# Editing an antibody Fv against a PII-like signaling protein

The target is a PII-like signaling protein from Ruminococcus.

Target sequence: MFCRLYMHTSLSREGVLAILEKHFGKAKKLGLSVCSFGRFDIMIRKNNEFHAEKLRMYPDGFLYYELTAEVEIYKDIVPTMNEISKALWSAGIPTVISCDKEEELNRYIMGL

Starting Fv, numbered sequentially along each chain: VH: EVTLKESGPALVKPTQTLTLTCTFSGFSLDIIGSIVGWIRQPPGKALEWLANIHDSDYKSYNPSLKNRLTISKDTSKNQVVLTMTNMDPVDTATYYCARIEGSSVSVWGQGTMVTVSS VL: DIQMTQSPSSLSASVGDRVTITCLASEDNDVPVAWYQQKPGKAPKLLIYATSSLESGVPSRFSGSGSGTDYTLTISSLQPEDFATYYCQQRLFSRLTFGGGTKVEIK

Modelled complex:
């Protein structure tokens, strides 16, 4: 399952990666941009749409958060997504997850 | 040694469904991280990736074709099956089964030519 | 969506020439590139993986390099058996994207 994360944080991409490594173990780098944790691959980027004032807007303020990530989950899709979200929220990083799968699947994930 | 072999019809009529079977040996899809995929090549044209299936039963499809493709596996038979609906003459191609390791295709099947014509 | 633009689409060269084939990725993801050789009527064969690593049994005259968006395959001294079409490829997440191919003809 392919998902996009929006992360509200002042941490660097490396800082967010370190949080994930603490929870999921050391990632394998697949070049400079993509990190593999086995169960999922993640690419963390600065958000080109970042806006310090618009990020407070409701309901779409999350589109303007400081960092984004693209994630593909290969195994235990719902549990893995929940673990990613929990790891980031526990580190004080408000995170919104948007999955680019079929609308019915997106509804299922959001209904957890 | 790793081998993959494609089997299926050589001729399909427009609108019909194509079913291709890949039978492989020298590895198992039960092994964590194993990936088998399908790639096609129209005569005289470039390679086009179609689909992958993982050991976890995770499936991925070429976005331009995903509504027409279904991939499945039978690990006990060392088989992967590709189904492609609503075939058209532009789908005439050689279809390859492939073992994907890391970021690349490590082993290719010999390919099977599928002609779509009335 | 990654697109791989391969150039030239064809070339003619003499035995012993140095040949360079270029592959441009549409995005700067710095993702590893693979290179394949395909002879007429045959399946492709892996030459280079992880941008610069030679596959076992591949002659040392083949080399790969690059980073960012720009990747190259080099044949240091072209041999008659190198007449083929060459493809670059990236994998981003589970998806594979191939270049358009470069046909190398011996002059």
């Amino acid at each position: 399952m392919f998902c996009r994360l929006y992360m509200h944080t002042s941490l660097s991409r490396e800082g967010v990666l370190a949080i994930l490594e603490k929870h999921f173990g050391k990632a394998k780098k697949l070049g400079l941009s993509v990190c593999s944790f086995g169960r999922f691959d993640i690419m963390i980027r600065k958000n080109n749409e970042f806006h310090a004032e618009k990020l407070r807007m409701y309901p779409d303020g999350f589109l303007y958060y400081e960092l984004t990530a693209e994630v593909e989950i290969y195994k235990d899709i719902v549990p893995t997504m929940n673990e990613i979200s929990k790891a980031l929220w526990s580190a004080g990083i408000p995170t919104v997850i948007s999955c680019d799968k079929e609308e019915e699947l997106n509804r299922y994930i959001m209904g957890l | 040694e790793v081998t993959l072999k494609e089997s299926g019809p050589a001729l399909v009529k427009p609108t019909q469904t194509l079913t291709l079977t890949c039978t492989f040996s020298g590895f198992s899809l039960d092994i964590i991280g194993s990936i088998v995929g399908w790639i096609r090549q129209p005569p005289g044209k470039a390679l086009e990736w179609l689909a992958n299936i993982h050991d976890s039963d995770y499936k991925s499809y070429n976005p331009s074709l995903k509504n027409r493709l279904t991939i499945s596996k039978d690990t006990s038979k060392n088989q992967v099956v590709l189904t492609m609906t609503n075939m058209d003459p532009v789908d005439t191609a050689t279809y390859y089964c492939a073992r994907i390791e890391g970021s690349s295709v490590s082993v290719w099947g010999q390919g099977t030519m599928v002609t779509v014509s009335s | 969506d990654i697109q791989m633009t391969q150039s030239p689409s064809s070339l003619s060269a003499s035995v012993g020439d140095r040949v360079t084939i270029t592959c441009l990725a549409s995005e700067d993801n710095d993702v590893p590139v693979a290179w394949y050789q395909q002879k007429p009527g045959k399946a492709p064969k892996l030459l280079i993986y992880a941008t610069s690593s030679l596959e076992s049994g591949v002659p040392s005259r083949f080399s790969g390099s690059g980073s960012g968006t720009d990747y190259t395959l080099t044949i240091s001294s072209l041999q008659p058996e190198d007449f083929a079409t060459y493809y670059c490829q990236q994998r981003l997440f589970s998806r594979l994207t191939f270049g358009g191919g470069t046909k190398v003809e011996i002059k």

Every structure and binding outcome here is computed rather than measured.

## CDR-L1, CDR-H2 and CDR-L3

Is light-chain D30Y expected to be affinity-enhancing or affinity-reducing?

Result: Expected to be reducing. Light-chain Asp30, in CDR-L1, rests against the target's loop residue Leu32. With tyrosine there, the binder cannot be placed reliably. A bulky ring may fit poorly where a short acidic side chain sat, and the starting design remains the running best.

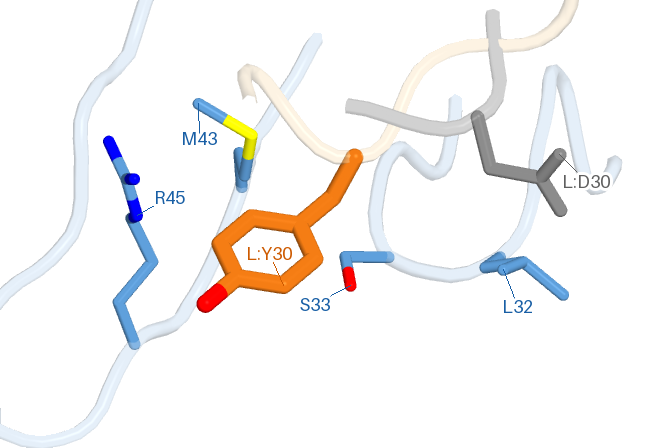
Light-chain D30Y, with the old side chain gray, the new one orange, and target Leu32, Ser33, Met43 and Arg45 blue. These views use one predicted model apiece and draw its polar contacts as dashes; some don't hold up in repeat predictions, and the text doesn't count them.

Is the heavy-chain S56R variant a predicted improvement over the running best for binding the target?

Result: No, it's a predicted step backward. Heavy-chain Ser56, in CDR-H2, hydrogen-bonds to the backbone of target Tyr74 and lies against target Lys75. Arginine's position is uncertain, but losing the small hydroxyl and bringing a positive charge toward a lysine are both plausible costs.

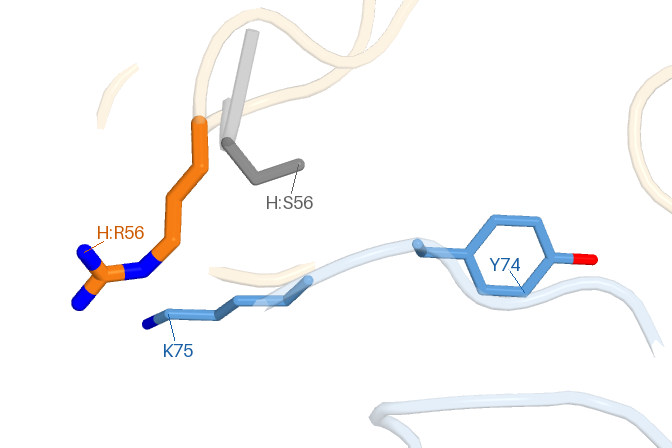
Heavy-chain S56R, laid onto the earlier design's pose, with target Tyr74 and Lys75.

Is modelled binding to the target enhanced by the light-chain N29S variant?

Result: No, it is essentially unaltered. Light-chain Asn29, in CDR-L1, hydrogen-bonds to target Ser33 and Arg45, whereas serine only grazes Arg45. Those bonds seem to add little, perhaps because water can satisfy the same polar groups. Asparagine stays.

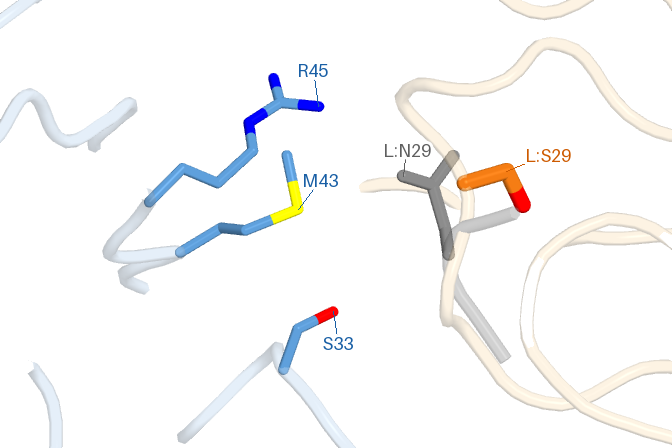
Light-chain N29S with target Ser33, Met43 and Arg45.

Does light-chain S94N strengthen or weaken the predicted complex?

Result: It weakens it. Light-chain Ser94, in CDR-L3, holds target Glu72 through both backbone and side-chain hydrogen bonds. The variant yields no dependable arrangement, so we can only infer that the larger amide disturbs a geometry suited to a hydroxyl.

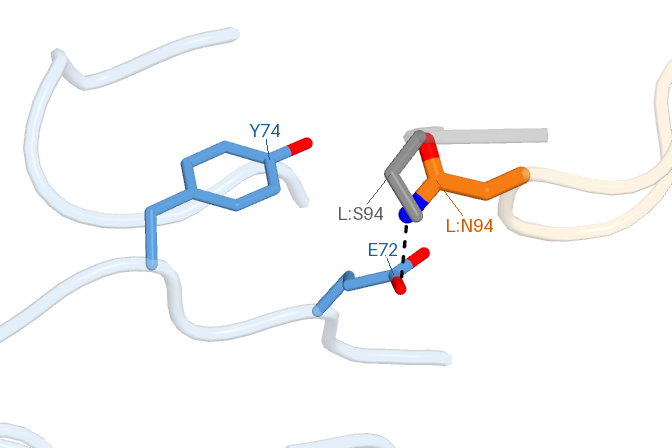
Light-chain S94N with target Glu72 and Tyr74.

## CDR-H3 and the light-chain loops

Should the heavy-chain G102D variant be considered a downgrade from the running best?

Result: No, it is a predicted upgrade. Heavy-chain Gly102, in CDR-H3, has no consistent contact with the target. Aspartate reaches the target's loop residue Lys28 and forms a salt bridge, the likely source of the gain. Heavy-chain Tyr58 also picks up contact with target Ile77. This variant becomes the running best.

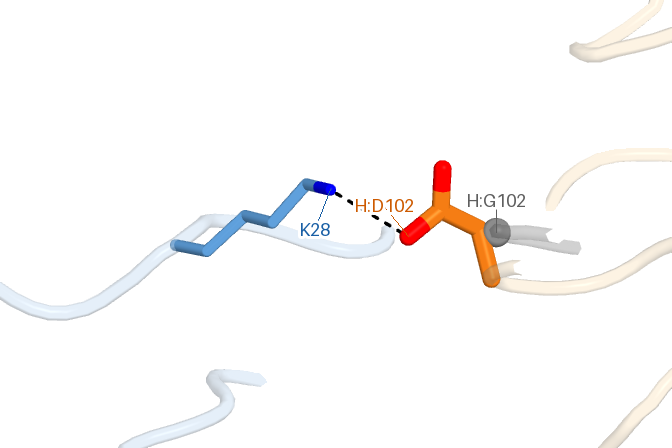
Heavy-chain G102D with target Lys28.

Is light-chain D30L expected to raise or lower affinity?

Result: Expected to lower it sharply. Light-chain Asp30 touches target Leu32, so another leucine might seem a natural partner, yet the model finds no trustworthy placement for it. Together with the tyrosine result, this suggests that aspartate's polarity or its effect on loop shape matters more than a hydrophobic match.

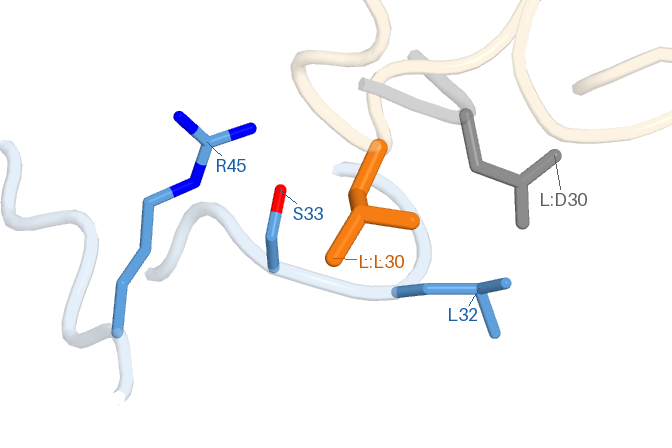
Light-chain D30L with target Leu32, Ser33 and Arg45.

Does the light-chain N29R variant improve on the running best in predicted binding?

Result: No, it's on par. Arginine trades the hydrogen bond to target Arg45 for packing against target Met43 and a salt bridge with target Glu70. It also sits near the like charge of Arg45, while light-chain Phe93 loses contact with target Met43 and heavy-chain Tyr58 with target Ile77. Gains and costs appear to cancel, and the edit is dropped.

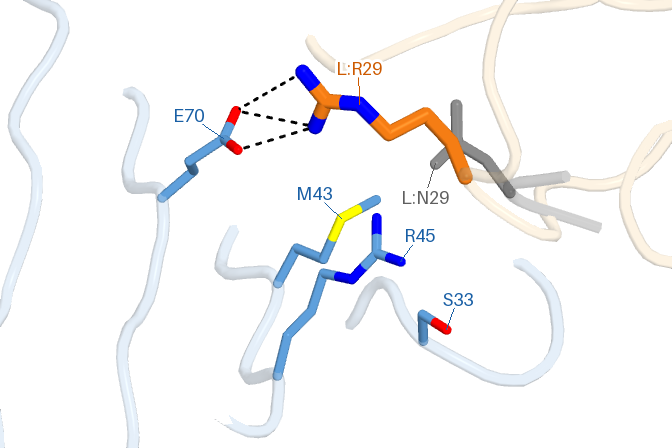
Light-chain N29R with target Ser33, Met43, Arg45 and Glu70.

Is computed binding enhanced by the light-chain N29Y variant?

Result: Yes, it is enhanced. Asparagine's hydrogen bond to target Arg45 gives way to packing against target Met43 and a backbone-to-backbone hydrogen bond with target Leu32. Light-chain Glu27 also gains a salt bridge with target Arg45. Tyrosine may succeed because it covers the methionine without arginine's charge repulsion. The edit joins heavy-chain G102D in the running best.

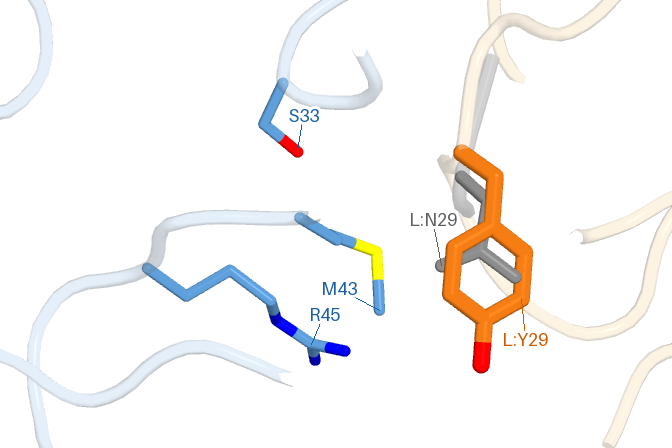
Light-chain N29Y with target Ser33, Met43 and Arg45.

Does light-chain S94Y strengthen or weaken the modelled complex?

Result: It weakens it greatly. Serine's hydrogen bonds to target Glu72 give way to an arrangement too uncertain to interpret. Tyrosine also has a hydroxyl, but carries it at the far end of a ring, probably too distant to serve the same purpose.

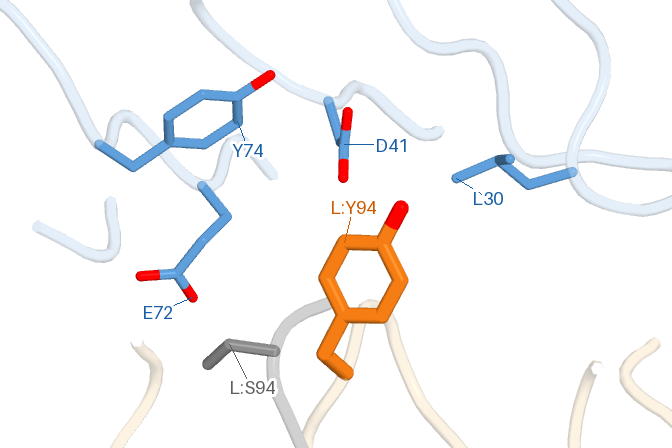
Light-chain S94Y with target Leu30, Asp41, Glu72 and Tyr74.

Should we count the light-chain P32Y variant as a downgrade from the running best?

Result: No, it is a large predicted upgrade. Light-chain Pro32, in CDR-L1, only brushes target Leu30. Tyrosine lies along target Lys29, Leu30 and Gly31, and its backbone hydrogen-bonds to that of Leu30. Replacing proline frees a backbone NH and here adds a broad ring, and both may help.

Elsewhere, light-chain Asp30 pairs backbones with target Leu32, and heavy-chain Ile32 meets target Gly38. Target Arg45 loses its salt bridge with light-chain Glu27 but bonds to the backbone of light-chain Asp28. The edit is carried forward.

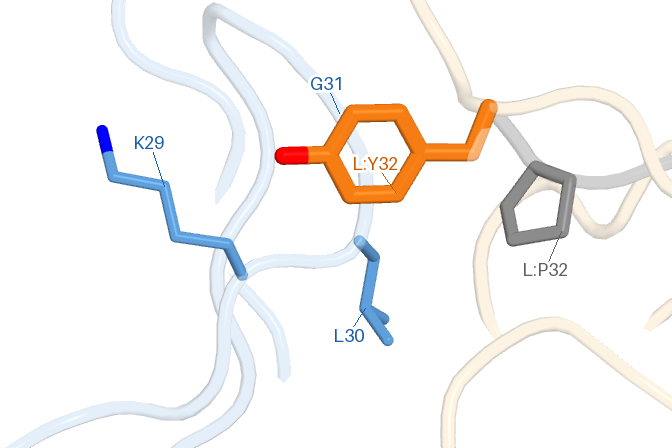
Light-chain P32Y with target Lys29, Leu30 and Gly31.

Is light-chain Y32Q expected to be affinity-enhancing or affinity-reducing?

Result: Expected to be strongly reducing. Glutamine keeps the backbone bond and packing with target Leu30 and hydrogen-bonds to the backbone of target Lys29, but no longer lies against Lys29 or Gly31. Contacts elsewhere with target Gly38, Arg45 and Tyr74 also disappear. An added hydrogen bond apparently cannot replace the ring's coverage.

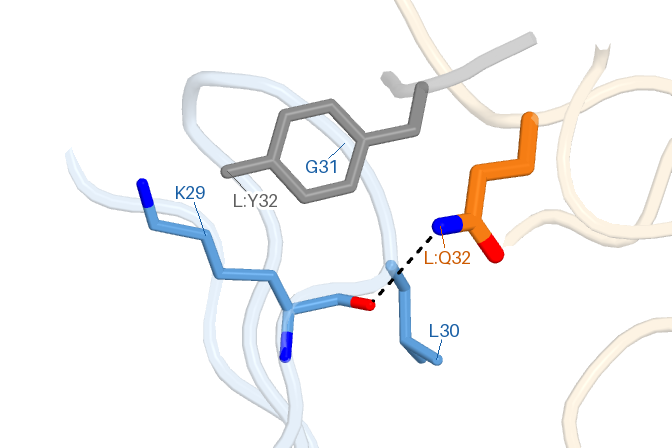
Light-chain Y32Q with target Lys29, Leu30 and Gly31.

## CDR-L3 and the target's strands

Is the light-chain F93V variant a predicted improvement over the running best?

Result: No, it's a long step backward. Light-chain Phe93 spans the target's strand residues Phe2, Asp41, Ile42, Met43, Glu70 and Glu72. With valine, the prediction settles on no reliable binding mode. A short, branched side chain presumably cannot cover that much surface, although it too is hydrophobic.

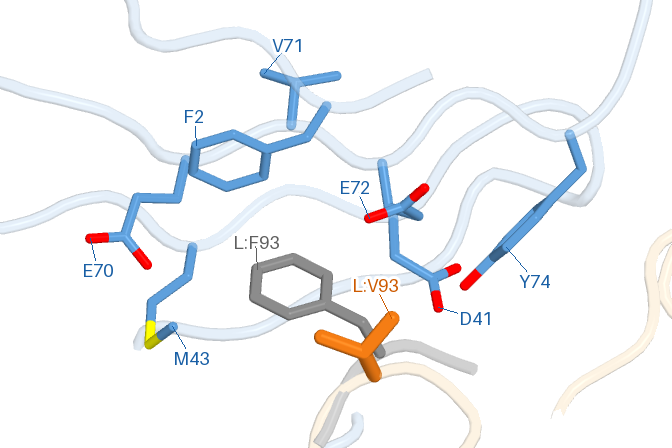
Light-chain F93V with target residues including Phe2, Asp41, Met43, Glu70 and Glu72.

Is predicted binding enhanced by the light-chain S94D variant?

Result: No, it is greatly diminished. In the running best, light-chain Ser94 bonds to target Glu72 and also bonds to and touches target Tyr74. Aspartate keeps only the backbone bond to Glu72 and the packing with Tyr74, and contacts elsewhere with target Gly38 and Arg45 are lost. A carboxylate cannot donate serine's hydrogen bond and probably repels the glutamate.

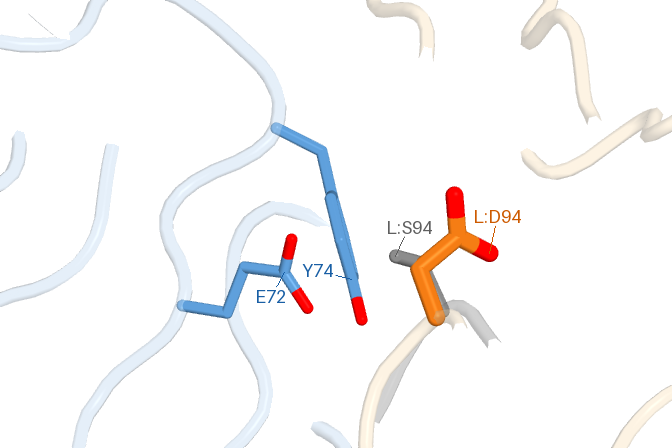
Light-chain S94D with target Glu72 and Tyr74.

## The target loops around Tyr74 and Leu30

Does heavy-chain S56K strengthen or weaken the computed complex?

Result: It weakens it greatly. Lysine loses serine's hydrogen bond to the backbone of target Tyr74 and scarcely reaches target Lys75. Heavy-chain Tyr58 gives up its bond to target Glu72 while gaining contact with target Gly38, Arg39 and Lys75. Heavy-chain His54 and Ile32 lose their packing too. As with arginine, a long positive side chain seems ill suited here.

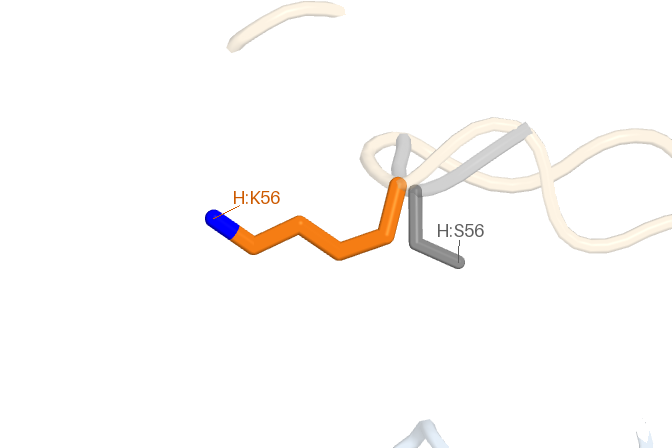
Heavy-chain S56K, with the old binder laid onto the new pose and no target residue near enough to draw.

Would the light-chain Y32V variant be a downgrade from the running best?

Result: Yes, a large predicted downgrade. Valine touches target Leu30 and Gly31 but loses target Lys29 and the backbone bond to Leu30. Light-chain Val31 parts from target Val34, and light-chain Ser94 loses its bond to target Tyr74. New contacts, from heavy-chain Ser103 to target Leu30 and light-chain Phe93 to target Val71, do not compensate. Hydrophobicity alone appears insufficient.

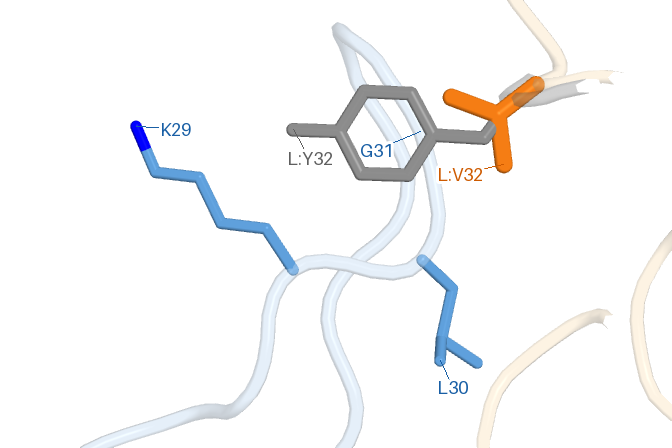
Light-chain Y32V with target Lys29, Leu30 and Gly31.

Is light-chain S94W expected to increase or reduce affinity?

Result: Expected to reduce it severely. Serine fits closely against target Glu72 and Tyr74, whereas tryptophan cannot be positioned with any certainty. Every replacement tried here is larger than serine and fares worse, which suggests a site that needs a short hydrogen-bond donor.

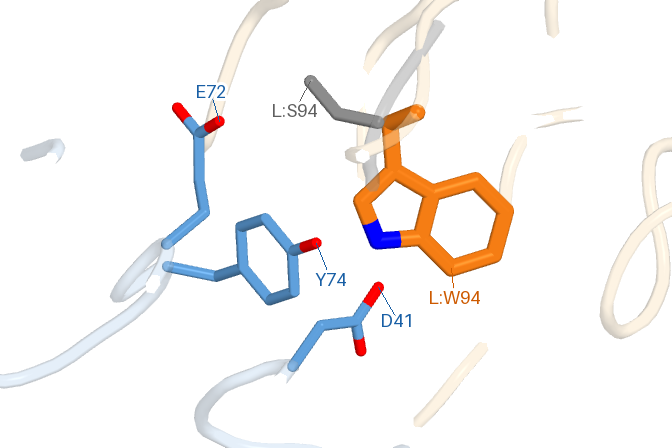
Light-chain S94W with target Asp41, Glu72 and Tyr74.

Is the light-chain Y32N variant an improvement over the running best in modelled binding?

Result: No, it's a step backward. Asparagine keeps the packing and backbone pairing with target Leu30 and adds a hydrogen bond to that backbone. It loses target Lys29 and Gly31, however, and light-chain Asp28 releases target Arg45. Reduced coverage is again the likely cost, though the contacts do not fully explain why it is milder than with glutamine or valine.

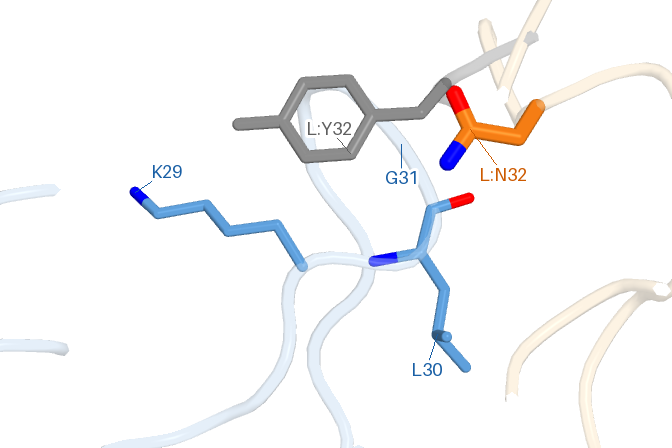
Light-chain Y32N with target Lys29, Leu30 and Gly31.

Is predicted binding enhanced by the heavy-chain H54W variant?

Result: No, it is essentially unaltered. Heavy-chain His54, in CDR-H2, leans on target Tyr74, and tryptophan does the same. Light-chain Phe93 gains contact with target Val71, while light-chain Ser94 loses its packing against target Tyr74. The larger ring seems to add nothing overall, so histidine stays.

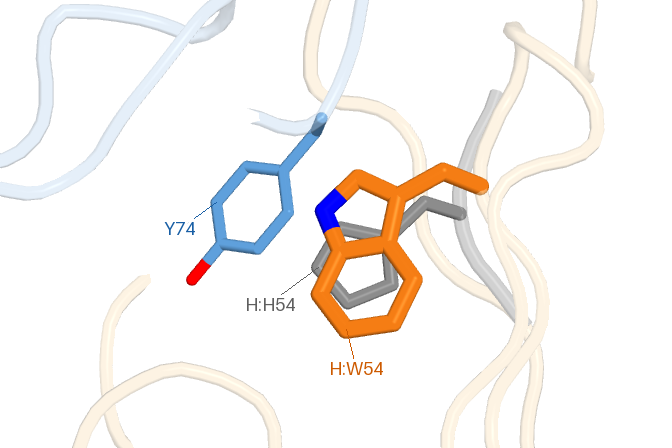
Heavy-chain H54W with target Tyr74.

## The whole interface

The best design carries heavy-chain G102D with light-chain N29Y and P32Y. Its predicted binding is far better than that of the starting design, and its interface is modelled with confidence.

Final sequence: VH: EVTLKESGPALVKPTQTLTLTCTFSGFSLDIIGSIVGWIRQPPGKALEWLANIHDSDYKSYNPSLKNRLTISKDTSKNQVVLTMTNMDPVDTATYYCARIEDSSVSVWGQGTMVTVSS VL: DIQMTQSPSSLSASVGDRVTITCLASEDYDVYVAWYQQKPGKAPKLLIYATSSLESGVPSRFSGSGSGTDYTLTISSLQPEDFATYYCQQRLFSRLTFGGGTKVEIK

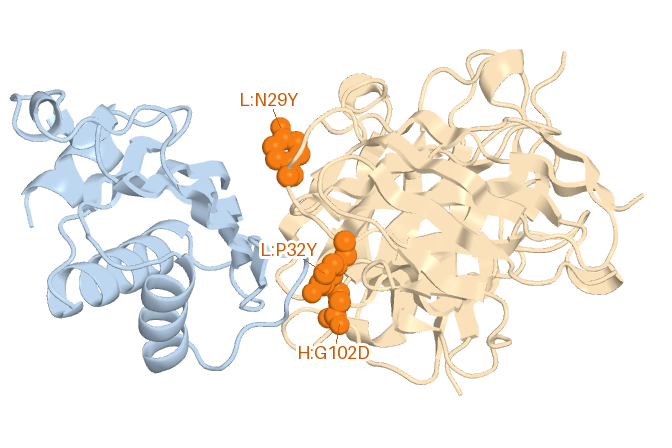
The final complex, with the target pale blue, the binder pale orange and the side chains changed from the start as orange spheres.

What, then, does this target want from a binder? The predictions favor aromatic rings across its surface: light-chain Phe93 over the strands, light-chain Tyr32 along the target's Lys29 to Gly31 loop, and light-chain Tyr29 against target Met43. They also favor an acid at heavy-chain position 102, opposite target Lys28.

Around target Glu72 and Tyr74, they favor small hydrogen-bonding side chains, namely light-chain Ser94 and heavy-chain Ser56, while either histidine or tryptophan serves at heavy-chain position 54. Heavy-chain Tyr58 bonds to target Met1 and Glu72, and light-chain Arg91 pairs with target Asp41, although no variant tests their importance.

The predictions argue against bulk or negative charge at light-chain position 94, long positive side chains at heavy-chain position 56, large hydrophobic replacements for light-chain Asp30, and removing the rings at light-chain positions 32 and 93.